Engineer: The target is a bacterial carrier domain-containing protein: MGHAGRVRATFLDLVQTSDAAPPPDPFVRDIVDILRRVSRLPIEPTLDSELLADLGFDSLQVLELVGEIEDHFKITVPPNDLARVRTVAQVAAEVRALVATPERRA

The starting nanobody, numbered sequentially along its chain, is: QVQLVESGGGSVQAGGSLRLSCAASGRTSSIVATAWFRQAPGKERENVAVIVSSNGRTYYAESVKGRFTISRDNAKNTVYLQMNSLKPEDTAVYYCAAIDPDNNENYLYDFFAYWGQGTQVTVSS

Predicted structure:
Amino acid sequence: MGHAGRVRATFLDLVQTSDAAPPPDPFVRDIVDILRRVSRLPIEPTLDSELLADLGFDSLQVLELVGEIEDHFKITVPPNDLARVRTVAQVAAEVRALVATPERRA
Amino acid sequence: QVQLVESGGGSVQAGGSLRLSCAASGRTSSIVATAWFRQAPGKERENVAVIVSSNGRTYYAESVKGRFTISRDNAKNTVYLQMNSLKPEDTAVYYCAAIDPDNNENYLYDFFAYWGQGTQVTVSS
């Protein structure tokens, strides 16, 4: 039983139960791979995972993550977005928006 | 403890250039990244540019991309903001800020633990 009013599936639950769940977001899948490469710890990210509080990233690792994301997705990340993202879901949403924005393609 | 001091602000006509400097002193080896922010009257403070200390990677707000360049002189512990093709909408107080990895905050922008006093840039039409 999850949060009040609604049960949220973890990212791992979504991947493991694909018959009943919507298809995985390709940006989430690639971002999870990058998170695992940057992390110094074995991690199991979910959409609700907070980079700092839940996944143990420090500020340097967040900047490394952003650089890896830019290189992988061929985008540039606005610095205000560096200040606002907190969860894996927010990172994925930002990446999706940037890929759709011609001015931000590298 | 890190101290940041901005300089180089002033008045300039539209189309002109200015170079801001942010000199750091104290425990400067702990700085992970340095940024410029600006705040125009009646507006929220916004991040303009960031430079990462370890690899020199840079990030720019869309409104300044192609016109502003952030750079670092490691020997002088100084970060610069070269501002070209200035527009009246660039008028603001510009602040230098720095990230310390020991800062225990839950939001990324709260990582900027150290701030300068600000320097006024005024661009007249």

Analyst: All structures and binding outcomes here are computed predictions, not measurements.

Engineer: Does V50D/Y59F tend to improve or spoil binding?

Analyst: It is predicted to spoil it badly, leaving no reliable pose. In CDR2, Val50 grazes the target's Pro79 and Leu82, while Tyr59 rests on its Val66, Glu70 and Pro79. Aspartate probably suits that greasy patch poorly, though Tyr59 also loses its hydroxyl.

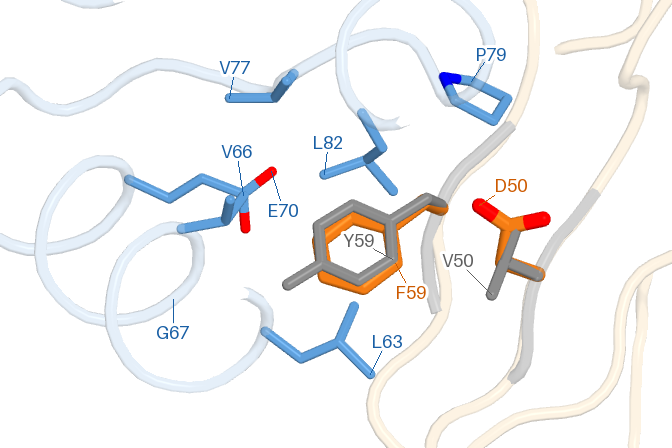
V50D/Y59F overlaid on the earlier pose near Val66, Glu70, Pro79 and Leu82, with old side chains gray, new ones orange and target residues blue. Throughout, dashed lines are the polar contacts of just the one model drawn; a bond that most other predictions lack is treated as absent in the text.

Engineer: Is A33F/I99F worse at binding than the incumbent, still our starting design?

Analyst: Yes, far worse in the prediction. Ala33 in CDR1 and Ile99 in CDR3 both skim the target's Leu63, and Ile99 also its Ser59. No dependable pose emerges, perhaps because two rings cannot fit there.

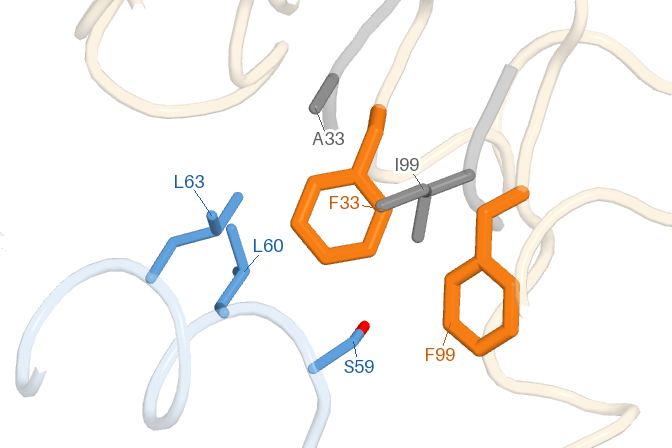
A33F/I99F beside target Ser59, Leu60 and Leu63.

Engineer: Is I99T/Y109L a poorer binder?

Analyst: Yes, it is expected to be poorer, and its placement is uncertain. Threonine puts a hydroxyl near the target's Leu63, and leucine replaces the CDR3 ring lying on its Ala83. Either could cost nonpolar contact.

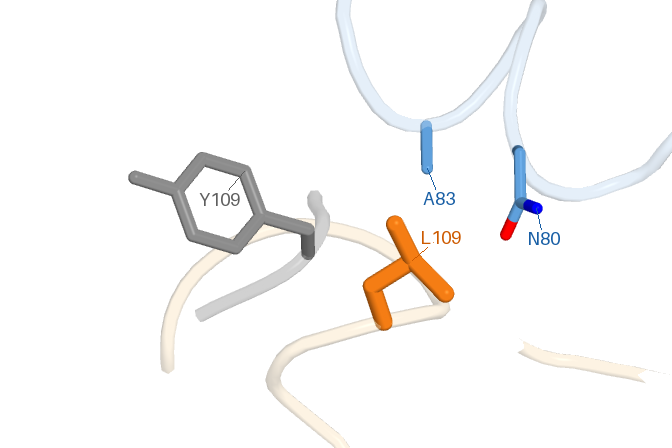
Y109L with target Asn80 and Ala83.

Engineer: Does S54R/R57H/L108Q help or harm?

Analyst: It does great harm to predicted binding, with no settled pose. Arg57 in CDR2 forms salt bridges with the target's Glu70 and Asp71, which mostly neutral histidine would struggle to keep. The candidate also adds a bulky charge near target Leu60 and makes the CDR3 contact with target Leu82 polar, so the blame cannot be assigned.

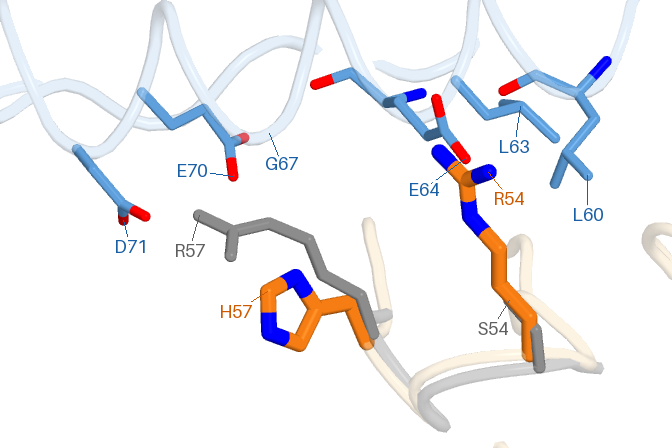
S54R and R57H overlaid on the earlier pose near target Leu60, Glu70 and Asp71.

Engineer: Is R57Y alone worse than the incumbent?

Analyst: Yes, it is modelled as far worse and finds no convincing pose. Besides its salt bridges, Arg57 hydrogen-bonds to the backbone of target Gly67. Tyrosine offers bulk without charge, so I infer that this acidic spot needs a cation.

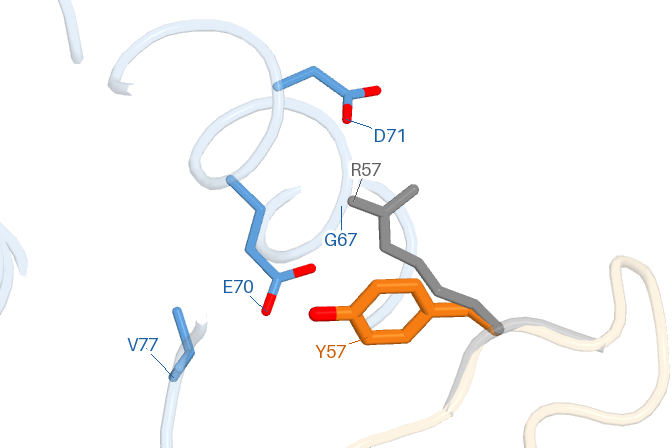
R57Y overlaid on the earlier pose near target Gly67, Glu70 and Asp71.

Engineer: Does V32N/V52M make a poorer binder?

Analyst: Yes, a much poorer one by prediction. Val32 in CDR1 sits on the target's Leu60, and Val52 in CDR2 on its Leu63. Asparagine is polar and methionine longer, and either might upset that fit, but the pose is too uncertain to tell.

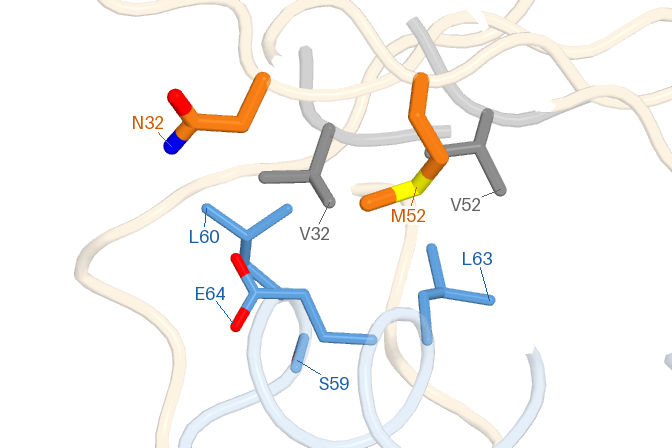
V32N/V52M by target Leu60 and Leu63.

Engineer: Does V52T tend to improve or spoil binding?

Analyst: It tends to spoil predicted binding, and the pose becomes doubtful. Threonine keeps valine's shape but trades a methyl for a hydroxyl, suggesting that target Leu63 prefers a fully nonpolar neighbour.

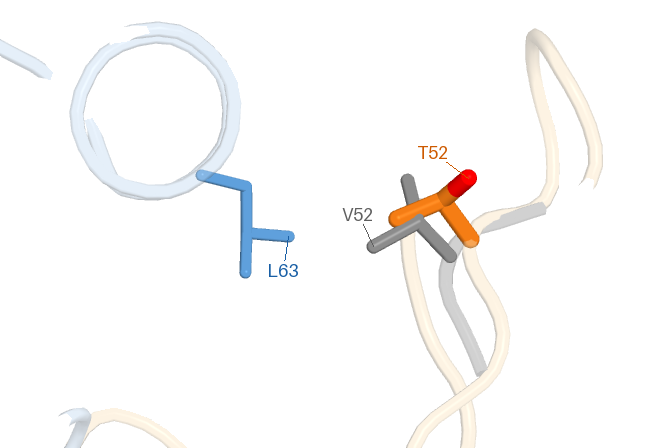
V52T next to target Leu63.

Engineer: Is Y59H/Y109T worse at binding?

Analyst: Yes, it is computed to be worse, without a trustworthy pose. Both tyrosines become smaller and more polar, which plausibly weakens packing on the target's Val66 and Pro79 at one site and Ala83 at the other.

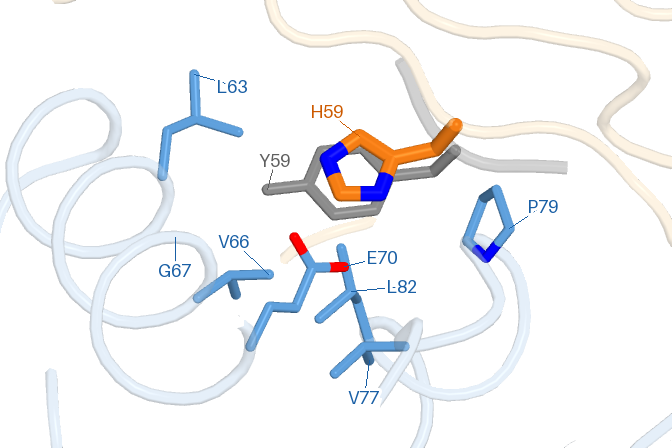
Y59H among target Val66, Glu70 and Pro79.

Engineer: Is V50R/Y109V a poorer binder?

Analyst: Yes, predicted poorer, with no clear placement. Like aspartate earlier, arginine brings charge toward the target's nonpolar Pro79 and Leu82. The ring on its Ala83 goes too, so the cause stays open.

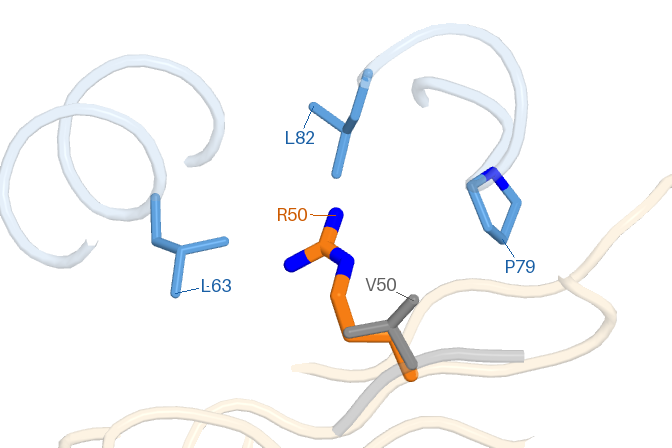
V50R near target Leu63, Pro79 and Leu82.

Engineer: Does L108W improve or spoil binding?

Analyst: It improves predicted binding greatly and becomes the incumbent. Leu108 in CDR3 packs only against the target's Leu82, whereas tryptophan also reaches Val62 and Leu63. Its broad ring appears to fill a hydrophobic space between helices that leucine leaves partly empty.

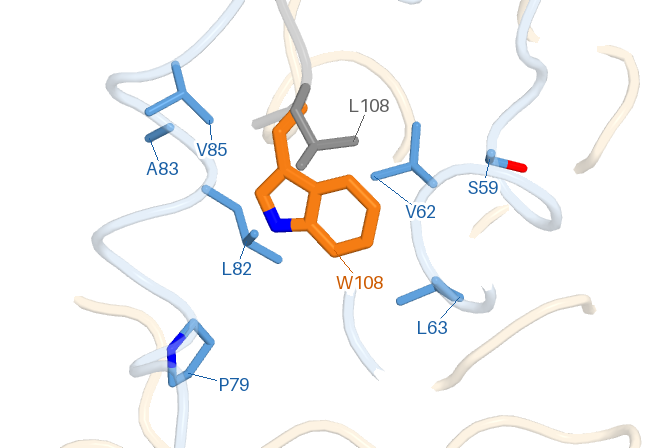
L108W with target Val62, Leu63 and Leu82.

Engineer: Is Y59R/Y107W/F111I worse than this new incumbent?

Analyst: Yes, far worse as modelled, and no firm pose remains. Tyr59, now also hydrogen-bonded to the backbone of target Leu63, gives way to a charge beside Val66 and Pro79. In CDR3, the ring on target Arg86 grows, and the ring on target Leu52 and Ser59 disappears. Any of these could be responsible.

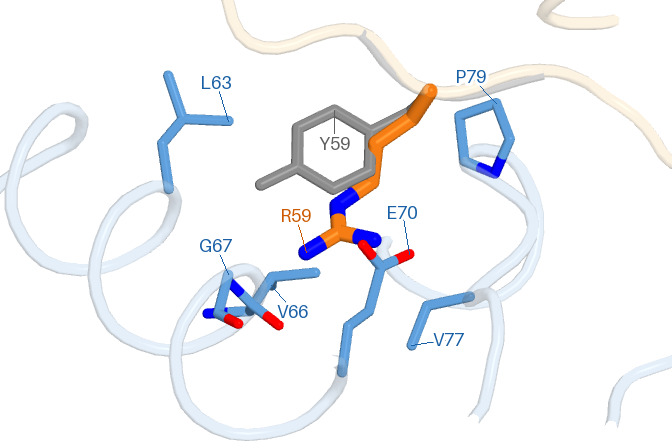
Y59R overlaid on the earlier pose near target Val66, Glu70 and Pro79.

Engineer: Is A33V a poorer binder?

Analyst: Yes, it is expected to be much poorer, with an unresolved pose. Ala33 only brushes target Leu63, so contacts explain little. Together with the earlier phenylalanine candidate, this suggests there is little room beyond a methyl group.

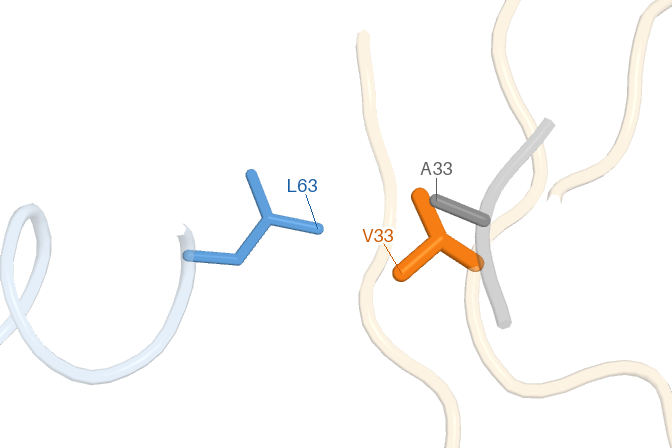
A33V beside target Leu63.

Engineer: Does P101N/N106W help or harm?

Analyst: It harms predicted binding severely and yields no credible pose. The binder's Pro101 lies lightly against target Ser59, and its Asn106 against target Leu52 and Ala53. Such faint contacts don't explain the loss, though CDR3 might change shape.

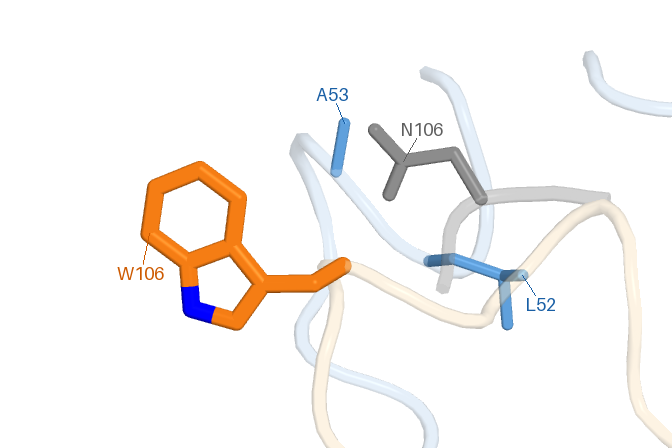
N106W overlaid on the earlier pose near target Leu52 and Ala53.

Engineer: Is V52Y/R57S worse at binding?

Analyst: Yes, predicted far worse, with no stable placement. Serine cannot form salt bridges to the target's Glu70 and Asp71, and tyrosine may crowd its Leu63. Both readings agree with the earlier single substitutions at these positions.

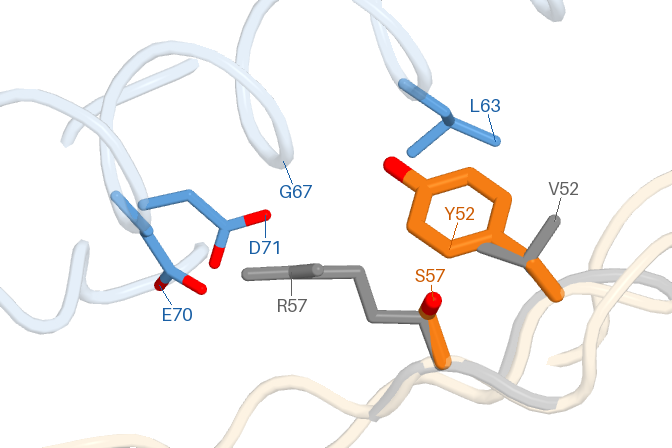
V52Y/R57S overlaid on the earlier pose near target Leu63, Glu70 and Asp71.

Engineer: Is Y59W a poorer binder?

Analyst: Yes, poorer in the prediction, despite touching more of the target. Tryptophan keeps Val66, Glu70 and Pro79, adds packing on Leu63 and Val77, and swaps the hydrogen bond to Leu63's backbone for one to Glu70. The binder's Lys65 also gains a bond to the backbone of target Glu103. These contacts don't account for the decline.

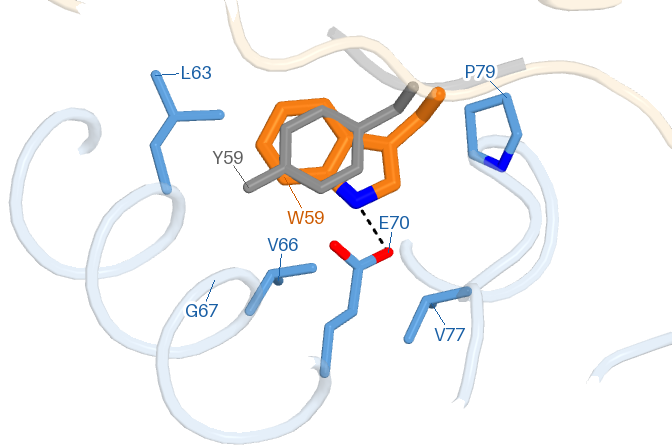
Y59W among target Leu63, Val66, Glu70, Val77 and Pro79.

Engineer: Does I99M/Y107F/F111M tend to improve or spoil binding?

Analyst: It tends to spoil computed binding, so Trp108 remains the only substitution kept. Met99 settles onto the target's Ser59 and Leu63, where isoleucine just grazes Ser59. Phe107 stays on target Arg86, and Met111 on target Leu52 and Ser59. No partner is lost, but flexible methionine may be a weak replacement for the Phe111 ring.

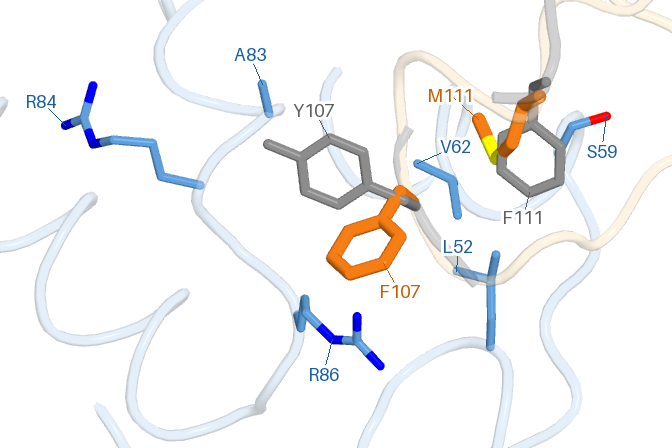
Y107F and F111M near target Leu52, Ser59 and Arg86.

Engineer: Is Y59L/Y107F/Y109F worse than the incumbent?

Analyst: No, it is predicted to be better, and all three carry forward. Leu59 keeps the target's Val66 and Pro79 while giving up Glu70 and the bond to Leu63's backbone. Phe107 still lies on target Arg86, but Phe109 loses the hydrogen bond to target Asn80 and steady contact with Ala83. Elsewhere, the binder's Tyr60 backbone bonds to target Arg104, and its Lys65 to the backbone of target Glu103. Shedding hydroxyls may make burial easier, though no single substitution can take the credit.

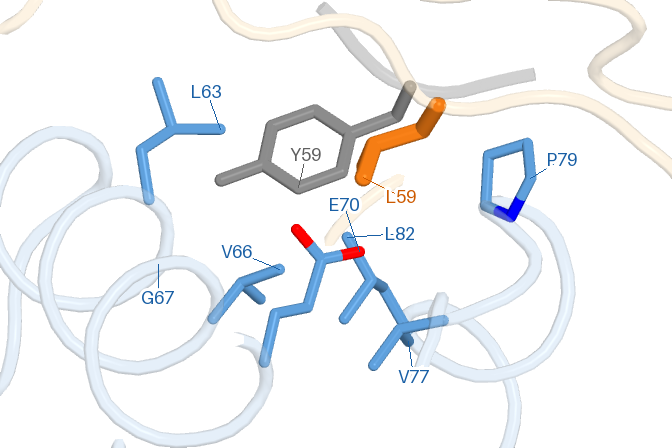
Y59L with target Val66, Glu70 and Pro79.

Engineer: Is I99M/D110G a poorer binder?

Analyst: No, it is modelled as a better one and becomes the incumbent. Met99 again packs against the target's Ser59 and Leu63, while neither Asp110 nor Gly110 holds a steady contact. The binder's Val32 and Ala33 now meet target Leu63, and its Asn104 meets target Asp58. Glycine may let CDR3 settle closer, but the two effects aren't separated. With Met99 and Phe107 both in improved designs, F111M becomes the likelier cause of that earlier setback.

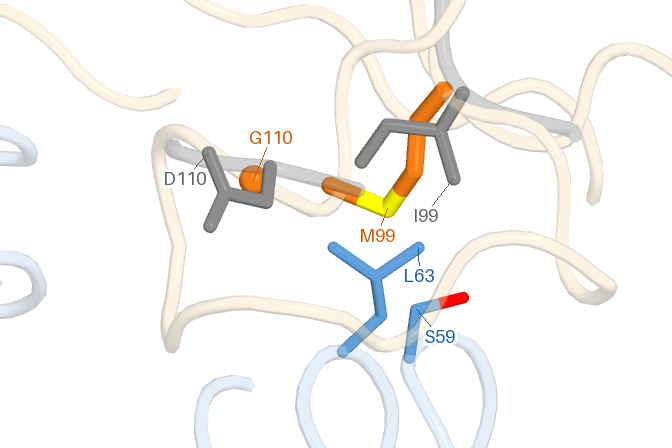
I99M/D110G, shown with target Ser59 and Leu63.

Engineer: Does P101R improve or spoil binding?

Analyst: It seems to do neither in the prediction, so the incumbent stays. Pro101 skims the target's Asp58 and Ser59. With arginine, the backbone at binder positions 100 and 101 hydrogen-bonds to Ser59, but no salt bridge to Asp58 appears. The new bonds may merely offset the loss of proline's rigidity.

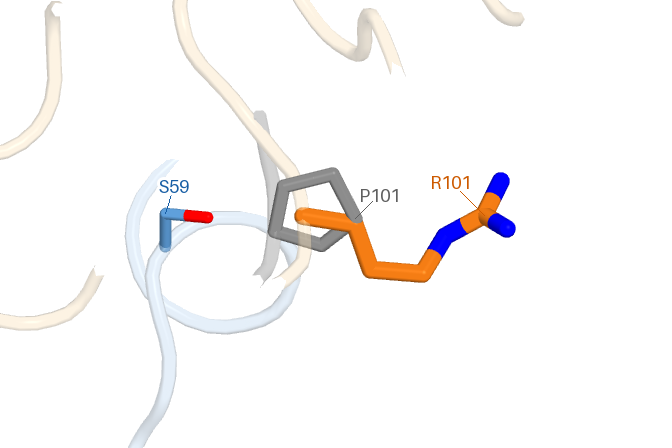
P101R beside target Ser59.

Engineer: Which design is best overall?

Analyst: The one carrying Y59L/I99M/Y107F/L108W/Y109F/D110G, which has a confident modelled interface and is predicted to bind far better than the start: QVQLVESGGGSVQAGGSLRLSCAASGRTSSIVATAWFRQAPGKERENVAVIVSSNGRTLYAESVKGRFTISRDNAKNTVYLQMNSLKPEDTAVYYCAAMDPDNNENFWFGFFAYWGQGTQVTVSS

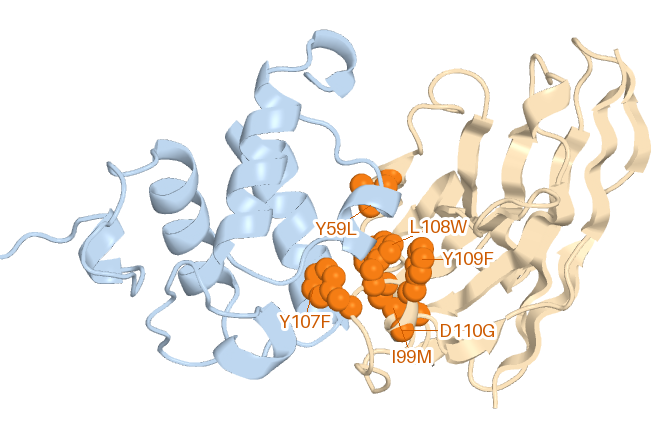
The final complex, with the target pale blue, the binder pale orange and the side chains that differ from the start as orange spheres.

Engineer: What does this target want from a binder?

Analyst: The predictions favor nonpolar side chains sized to fit its helical face. Trp108 is the clearest case, covering the target's Val62, Leu63 and Leu82 and, in the final design, bonding to Pro79's backbone. The binder's Val32, Ala33, Val52 and Met99 surround target Leu63, and its Val50 and Leu59 cover target Pro79. Phe107 ends up against the target's Leu51, Leu52, Val62, Leu82, Val85 and Arg86, with Phe109 back on Ala83 and Phe111 on Leu52, Ser59 and Val62.

Around that core, they favor matched charges: Arg57 with the target's Glu70 and Asp71, and framework Glu62 with its Arg104. Framework Asn47, Tyr60 and Lys65 add hydrogen bonds, though none of these framework positions is varied.

The predictions argue against replacing Arg57, enlarging Ala33, making Val52 polar or putting tryptophan at 59. Less certainly, since the substitutions come in groups, they discourage charge at 50, bulk at 52 and losing the rings at 109 and 111. Extra contacts alone do not ensure better predicted binding.